# Nanobody replacements against a flavin reductase-family protein

The target was NADH-FMN oxidoreductase RutF from *Cohaesibacter*, a member of the flavin reductase (DIM6/NTAB) family, whose enzymes typically use a nicotinamide cofactor to reduce flavin. The sequence shown may be one domain of the protein. The structures and binding effects described here were all computed from models; none was measured.

Target sequence: MLKIDGMRLRKAMGQYGTGIAVATTLDGDGAPHGLTINSFNSVSLDPPLVLWSLSHKSGNLNAFSQSDHFAINVLSQQQKEISVRFATPEADRFTDTDWHQGETGSPLLRDVVACLECKVEQMVEGGDHVIFIGRVVAATHLELPPLLYHGGAYHSLGPALD

The binder was a nanobody, a single antibody domain that reaches its target largely through three loops, CDR1, CDR2 and CDR3. Residues are numbered sequentially along each chain as shown.

Starting nanobody: QVQLVESGGGLVQAGGSLRLSCAASRRLSGFNSLAWFRQAPGKEREFVAKIETKSGSTTYGDSVKGRFTISRDNAEYLVYLQMDSLKPEDTAVYYCAALLKLEFDWWRGEETYWGQGTQVTVSS

Folding the sequences together gives this model.
């Protein structure tokens, strides 16, 4: 049976350029949780569904799994520091981050490119990750250039091609 | 924003000693490792020394092994490079670096933060 090396897989998948977002929720005690993600993708327009995936080893798994809501905060290119903060293990993520609660209760970060407030539609086992499928109940956006990730590095948006 | 500021560079005679300091804007324990690199004119940047923040384990480049010692202060804001038995070949701009491993939902990344460098000149 063929076996793919994990390093080779990650290198190949890293060539697929993505935006960067922060997924957020509240735990059962009302404390905010969040982490940097680049597994966000669209699923459906009707019903309005999106997805992202979270490792079973994540310290955030219990908070997201026990909550019925989350938000996707799509970061601007000016927000690399926020991306690093929410990707740093053991970091104090919310004290120095400007946020407020949205309609579902999920933390919404200020000045993001786009914000999708979601109710959890389904959780699906995906190997060593859990796939969260969310139903979008509110969406906002700003006219800001997005933060991009490609080849293991952060990038800004270049000029539009002809 | 992470800032690293080197100090302690200068002119020293061959055989002498010099101690470089690197001040971090955040606790060193917030990084995975701290390191020193150097770059002489016309040459590529060369690894000098590294210290892992959790284990305290140190690693040295072959050209400085036995002569240089990397350490950090108890307050965890300063990393040091003690340079003994200096040679003219040690003349370079010395850079402090901090490595931070990042964990996304799926991806594992890395950021390296660099200081501006401090000049060390070893005269014969």
């Amino acid at each position: 049976m063929l076996k793919i090396d994990g390093m080779r897989l990650r290198k190949a998948m890293g060539q697929y350029g993505t935006g960067i977002a922060v997924a957020t929720t509240l735990d059962g005690d009302g404390a905010p949780h969040g982490l940097t993600i680049n597994s966000f993708n669209s699923v459906s327009l009707d019903p309005p569904l999106v997805l992202w995936s979270l490792s079973h080893k994540s310290g955030n798994l219990n908070a997201f799994s026990q909550s019925d809501h989350f938000a996707i905060n799509v970061l601007s290119q000016q927000q690399k520091e926020i991306s690093v903060r929410f990707a740093t293990p053991e970091a104090d993520r919310f004290t120095d981050t400007d946020w407020h609660q949205g309609e579902t209760g999920s933390p919404l970060l200020r000045d993001v490119v786009a914000c999708l407030e979601c109710k959890v539609e389904q959780m699906v086992e995906g190997g060593d990750h859990v796939i969260f499928i969310g139903r979008v109940v509110a969406a906002t956006h700003l006219e800001l250039p997005p933060l991009l990730y490609h080849g293991g590095a952060y990038h800004s948006l270049g000029p539009a091609l002809d | 924003q992470v800032q690293l500021v080197e100090s302690g560079g200068g002119l020293v005679q061959a055989g002498g000693s010099l101690r470089l300091s690197c001040a971090a804007s955040r606790r060193l324990s917030g990084f995975n490792s701290l390191a020193w690199f150097r770059q002489a004119p016309g040459k590529e940047r060369e690894f000098v020394a590294k210290i892992e923040t959790k284990s305290g384990s140190t690693t040295y480049g072959d050209s400085v092994k036995g002569r240089f010692t990397i350490s950090r202060d108890n307050a965890e804001y300063l990393v040091y490079l003690q340079m003994d038995s200096l040679k003219p070949e040690d003349t370079a701009v010395y850079y402090c670096a901090a490595l931070l491993k990042l964990e996304f939902d799926w991806w594992r990344g890395e950021e390296t933060y660099w200081g501006q460098g401090t000049q060390v000149t070893v005269s014969s």

## The site and the starting interface

The target surface combined a greasy patch with charged surroundings. I20, T36, A87, Y149 and Y154 lined the patch, R10 and M13 lay on one helix, and K80, E81, V84 and R85 lay on another. An acidic loop containing E90, D92 and D96 ran nearby.

In the starting model, CDR3 made the main contacts. The binder's F104 packed into the greasy patch, and L102 sat against V84 and A87. W106 and W107 covered M13, R10 and neighboring residues, while E111 formed a salt bridge with K80. The backbones of E103 and D105 paired with A87 and T36. Each variant below was built on the incumbent, meaning the best design up to that point.

## Trial 1: L100→G + F104→H + D105→W

This variant made three replacements in CDR3, and the modelled interaction became much weaker. The starting design remained the incumbent. Its L100 had made only slight contact with the target's V84 and T88, but F104 had packed on I20, T36, N38, A87, Y149 and Y154. D105 had hydrogen-bonded through its side chain to the backbone of N38 and S39, besides pairing with T36. The model could not place G100, H104 or W105 reliably. A likely reason is that histidine is more polar than phenylalanine and tryptophan lacks aspartate's charge, though the three effects could not be separated.

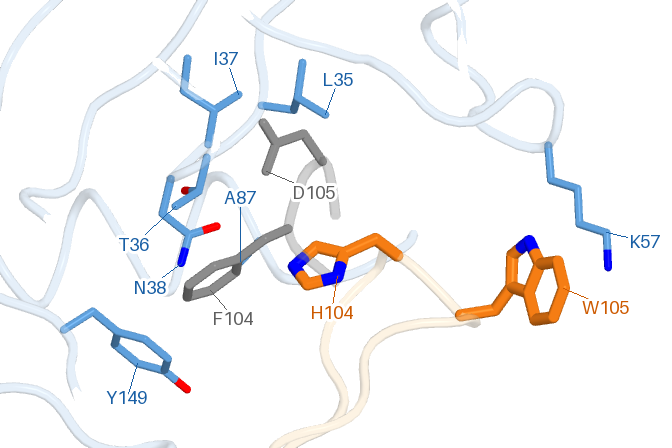
Close-up of F104→H and D105→W laid onto the earlier design's pose, with the old side chains gray, the new ones orange, and target residues including T36, N38, A87 and Y149 blue. Throughout, dashed lines are the polar contacts of just the one model drawn; the text follows the consensus of the predictions, so the two can differ.

## Trial 2: D105→G

Here only the CDR3 aspartate was replaced, and the calculation strongly disfavored the change. The incumbent stayed in place. D105 had packed on the target's I37 and used its side chain to reach the backbone of N38 and S39; its own backbone had also bonded to T36 and H129. With G105, no dependable arrangement emerged. Glycine has no side chain to supply the lost hydrogen bonds, which probably accounts for at least part of the drop.

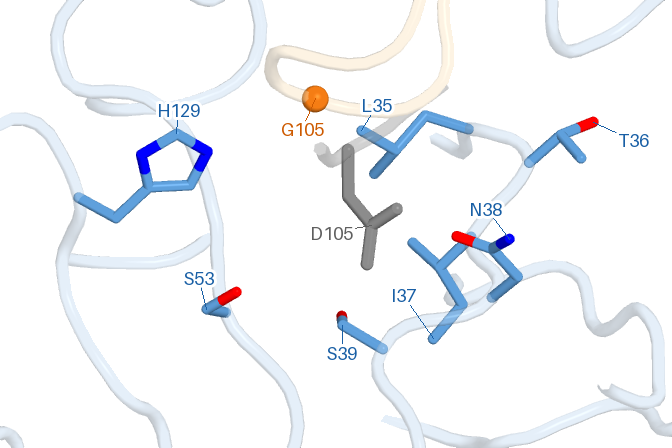
Close-up of D105→G, with the target's T36, I37, N38, S39 and H129 drawn.

## Trial 3: L100→A + L102→F

With these two CDR3 replacements, the modelled interaction got stronger, and the variant became the incumbent. A100 kept the slight contact with V84 and T88. F102 still packed on V84 and A87 but now also reached Y154, plausibly because phenylalanine is larger and aromatic. Elsewhere, the binder's V2 and R26 gained contacts with E81, while D105 lost its bonds to T36, H129 and the S39 side chain. The gain belonged to the pair, since neither replacement was tested alone.

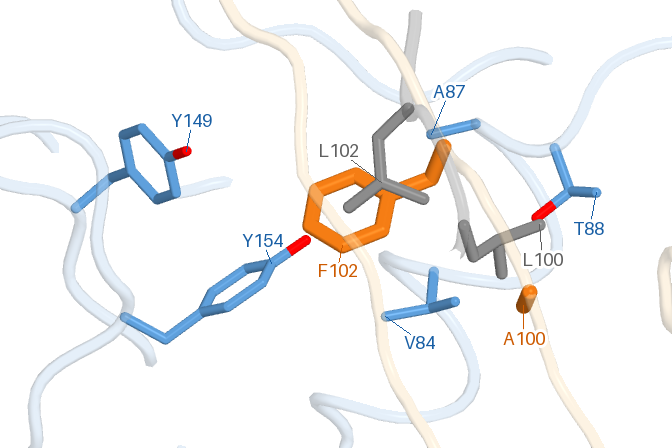
Close-up of L100→A and L102→F, with the target's V84, A87, T88, Y149 and Y154 drawn.

## Trial 4: R26→K + W107→V

One replacement fell in CDR1 and the other in CDR3; together they made the modelled interaction weaker, so the incumbent was kept. R26 had formed a salt bridge with E81 and packed on E81 and D96, despite lying close to the like-charged R85. K26 kept the contact with D96 but not the salt bridge. W107 had covered R10, M13, G14 and Y149 and hydrogen-bonded to N38, whereas V107 touched only Y149. Valine's smaller, non-aromatic side chain may explain the lost coverage, but the two replacements shared the result.

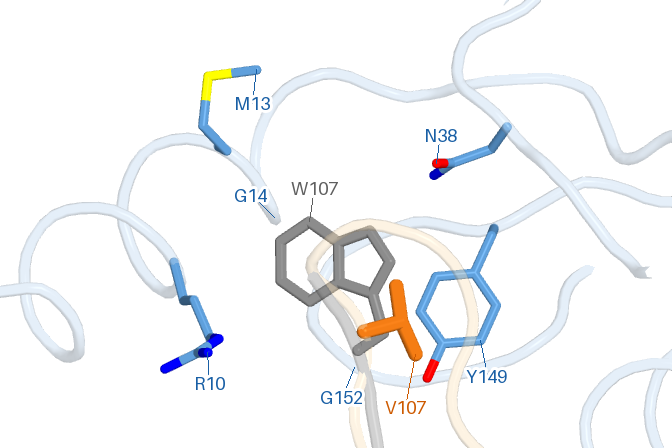
Close-up of W107→V, with the target's R10, M13, G14, N38, Y149 and G152 drawn.

## Trial 5: R26→S + F102→L

This variant changed CDR1 and returned position 102 in CDR3 to leucine. The modelled interaction weakened sharply, and the incumbent stood. S26 had no lasting contact with the target, so the salt bridge to E81 was gone. L102 still packed on V84, A87 and Y154, the same residues F102 had touched. R27 also lost its contacts with T95 and D96, although D105 regained bonds to T36 and S39. The loss of charge at position 26 and of the aromatic ring at 102 may both have mattered; the test did not divide them.

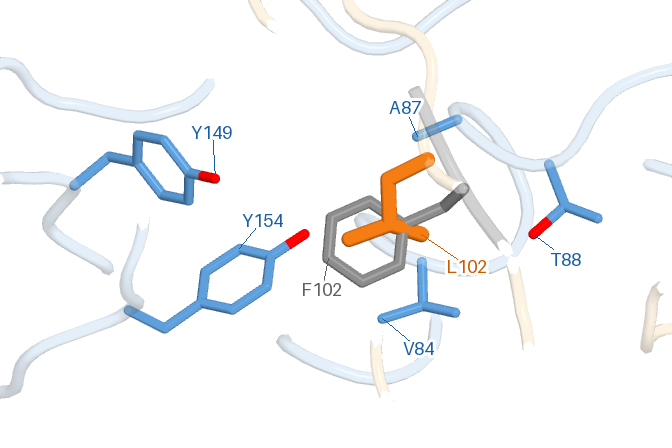
Close-up of F102→L, with the target's V84, A87, T88, Y149 and Y154 drawn.

## Trial 6: G30→S

A single CDR1 glycine was replaced by serine, and the calculation favored it. This variant became the incumbent. G30 had only grazed T88, A91 and D92, while the side chain of S30 hydrogen-bonded to the backbone of D92. Serine brings a small polar group that glycine lacks, which probably helped. Y77 in the binder's framework also gained packing on D96, while V2 and R27 each gave up a contact.

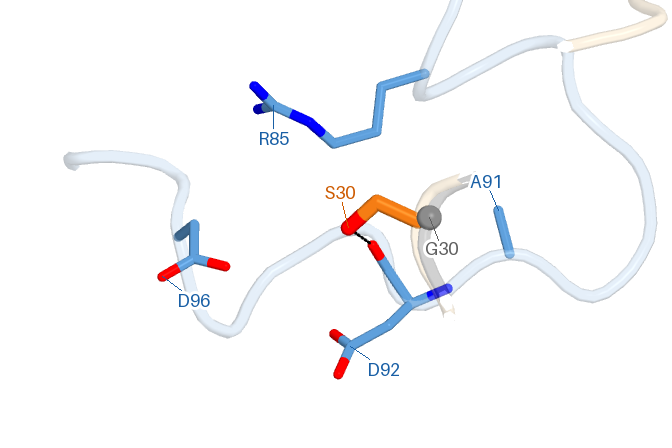
Close-up of G30→S, with the target's R85, A91, D92 and D96 drawn.

## Trial 7: F102→K

Replacing this CDR3 phenylalanine alone made the modelled interaction much weaker, and the incumbent was retained. F102 had packed on V84, A87 and Y154. K102 could not be positioned with any confidence. A charged lysine was presumably a poor substitute for an aromatic side chain against this largely nonpolar surface.

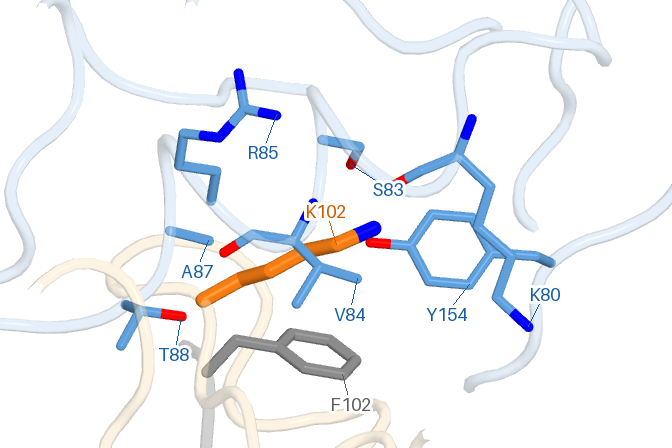
Close-up of F102→K laid onto the earlier design's pose, with target residues including V84, A87 and Y154 drawn.

## Trial 8: R27→T

This CDR1 replacement left the modelled interaction essentially unchanged, so the incumbent was not displaced. R27 had formed a salt bridge with D92, and its backbone had bonded to D96. T27 lost the charge pairing but packed on D92 and T95 and kept the backbone bond. Those retained and added contacts may have offset the missing charge.

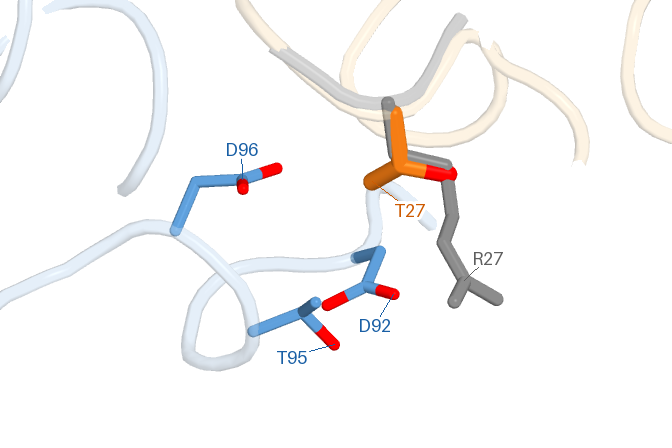
Close-up of R27→T, with the target's D92, T95 and D96 drawn.

## Trial 9: R26→I

Isoleucine in place of the CDR1 arginine brought no clear change in predicted binding, and the incumbent remained. The salt bridge with E81 disappeared, but so did the proximity of like charges between R26 and the target's R85. I26 packed on R85 and D96, and the backbones of Q1 and V2 gained bonds to E81. Losing one favorable and one unfavorable charge interaction may have roughly balanced out.

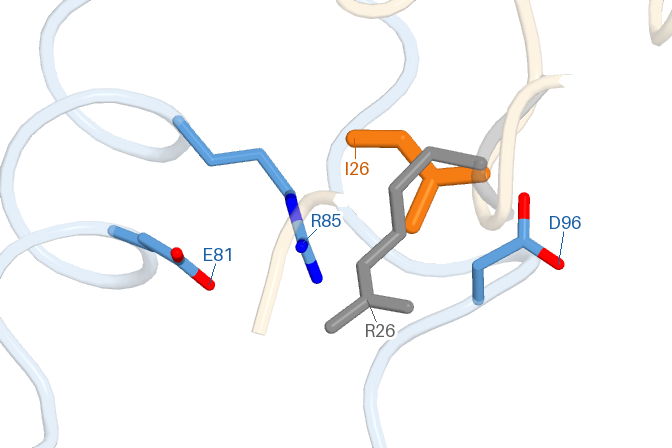
Close-up of R26→I, with the target's E81, R85 and D96 drawn.

## Trial 10: K101→S + W106→G

Both replacements lay in CDR3, and the calculation strongly disfavored them together. The incumbent was unchanged. K101 had made only slight contact with T88 and P89. W106 had packed on L9, R10 and M13, with its backbone bonded to R10. The model gave no trustworthy placement for S101 or G106. Removing tryptophan's large aromatic side chain was a plausible cause, though K101→S was not excluded as a contributor.

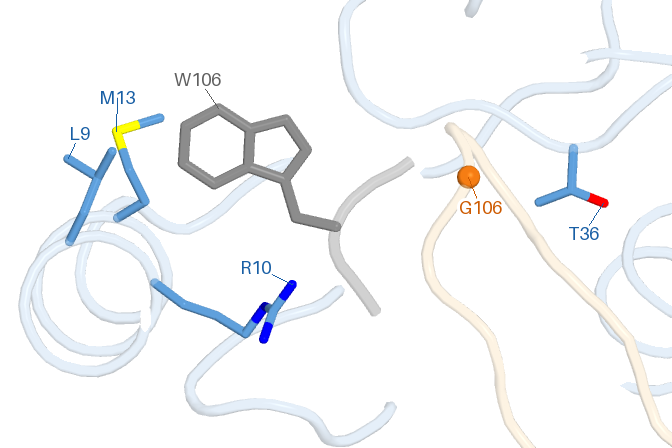
Close-up of W106→G laid onto the earlier design's pose, with the target's L9, R10, M13 and T36 drawn.

## Trial 11: F104→M + W107→Y

Two aromatic CDR3 residues were replaced, and the modelled interaction became far weaker; the incumbent was kept. M104 still packed on I20, T36 and Y149 but lost I37, N38 and A87. Y107 hydrogen-bonded to the backbone of G14 and packed on G14 and Y149, yet no longer covered R10, M13 or G152. S30 also lost its bond to D92. The reduced packing probably outweighed the new polar contact, but the result could not be assigned to either position.

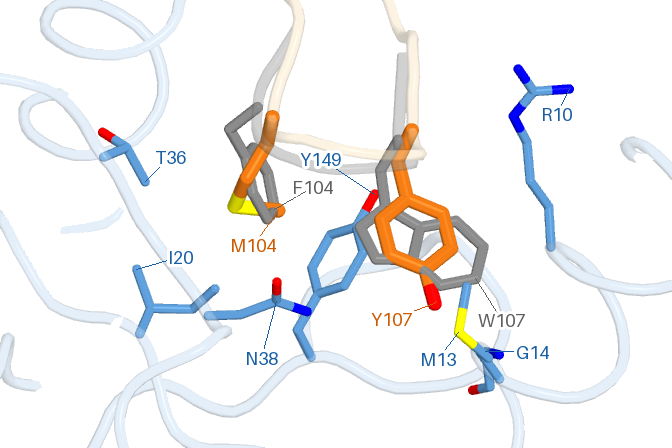
Close-up of F104→M and W107→Y, with the target's R10, M13, G14, I20, T36, N38 and Y149 drawn.

## Trial 12: Y113→R

This replacement near the end of CDR3 made predicted binding much weaker, leaving the incumbent in place. Y113 had made only light contact with E81 and V84, and R113 held no lasting contact. R27 gained a salt bridge with D96 but lost its backbone bond there, while V2 and R26 lost some packing. These modest changes did not fully explain so large a drop.

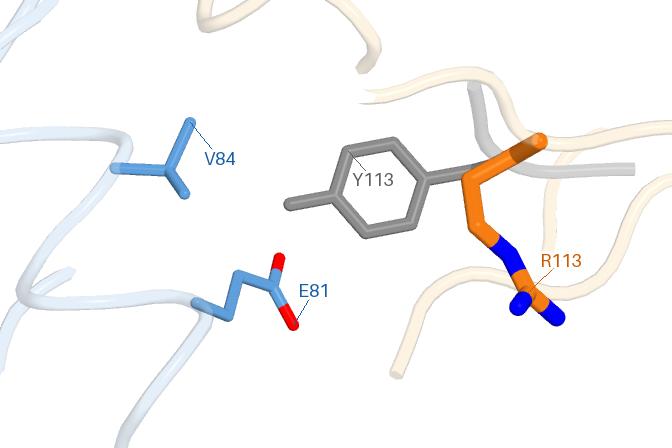
Close-up of Y113→R, with the target's E81 and V84 drawn.

## Trial 13: F104→Y + E111→G

With these two CDR3 replacements, the modelled interaction weakened greatly, and the incumbent held. F104 had filled the patch formed by I20, T36, I37, N38, A87 and Y149. E111 had paired with K80 and packed on V84. Neither Y104 nor G111 settled into a reliable position. Glycine could not replace glutamate's charge, while tyrosine added a polar hydroxyl to the greasy patch; either could have contributed.

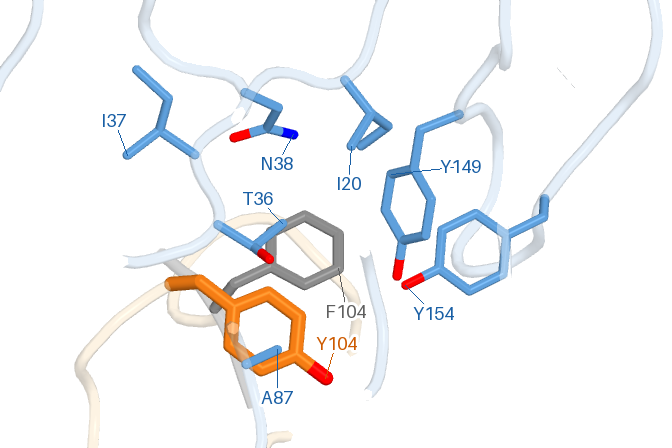
Close-up of F104→Y, with target residues including I20, T36, A87, Y149 and Y154 drawn.

## Trial 14: R26→K + N32→P + K54→H

This variant changed two CDR1 residues and one in CDR2, and the calculation strongly disfavored the set. The incumbent carried on. R26 had paired with E81, K54 had paired with E90, and N32 had only skimmed T88 and P89. None of the three new residues was placed convincingly. Proline restricts the backbone, which may have disturbed CDR1, but the other two replacements could not be ruled out.

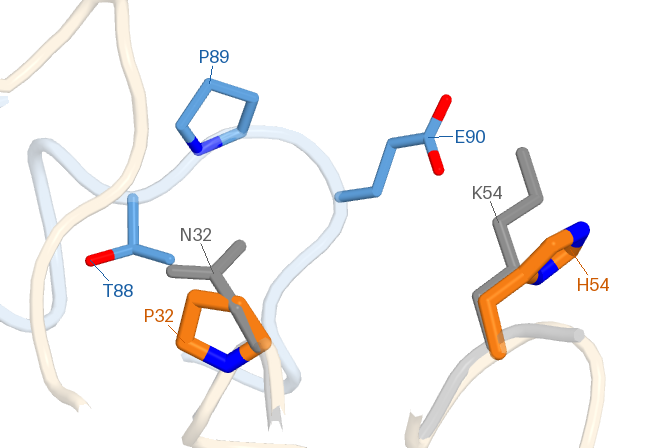
Close-up of N32→P and K54→H laid onto the earlier design's pose, with the target's T88, P89 and E90 drawn.

## Trial 15: R26→I + N32→S + L99→I

Two CDR1 replacements were joined by one in CDR3, and the modelled interaction got stronger, making this variant the incumbent. I26 again exchanged the E81 salt bridge for packing on R85 and D96. S32 kept a slight contact with T88, and position 99 had no steady target contact before or after. V2, R27 and K54 gained contacts with E81, T95 and the backbone of E90, respectively. Because R26→I alone had been neutral, the improvement depended on the added replacements or the combination, and the contacts did not show which.

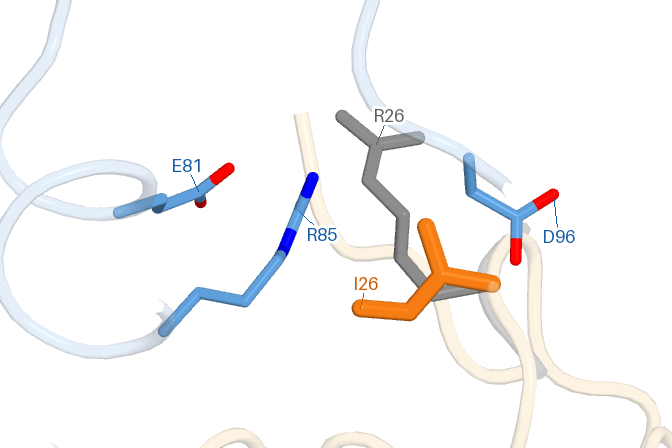
Close-up of R26→I, with the target's E81, R85 and D96 drawn.

## The final design

The last variant was the overall best, with a predicted interaction far stronger than that of the starting nanobody. It carried R26→I, G30→S, N32→S, L99→I, L100→A and L102→F.

Final nanobody: QVQLVESGGGLVQAGGSLRLSCAASIRLSSFSSLAWFRQAPGKEREFVAKIETKSGSTTYGDSVKGRFTISRDNAEYLVYLQMDSLKPEDTAVYYCAAIAKFEFDWWRGEETYWGQGTQVTVSS

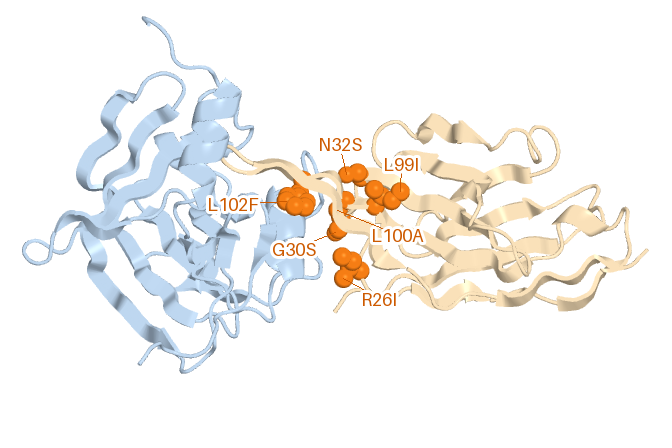
The whole final complex, with the target pale blue, the binder pale orange, and the side chains that differ from the start shown as orange spheres.

## What this target wants from a binder

The predictions favored a CDR3 that filled the greasy patch with aromatic side chains. Phenylalanine at 102 suited V84, A87 and Y154; lysine there was clearly disfavored, while the case against leucine rested on paired replacements. Phenylalanine at 104 was the best residue tried, and variants with histidine, methionine or tyrosine all fared much worse, though always alongside other changes. Tryptophans at 106 and 107 covered the R10 and M13 region, and their replacements carried the same caveat.

Aspartate at 105 had the clearest polar role, reaching the backbone of N38 and S39, and glycine alone was strongly disfavored. Glutamate at 111 matched K80, but its importance was not isolated. Tyrosine at 113 was worth keeping despite its light contacts, since arginine alone was costly.

Around the acidic loop, the predictions favored small polar contacts: serine at 30 reached the backbone of D92, and lysine at 54 suited E90. Positions 26 and 27 were more forgiving, as isoleucine and threonine, respectively, were tolerated there. The predictions advised against stripping aromatic bulk or the aspartate from CDR3, and gave reason for caution with proline at 32, which was tested only in combination.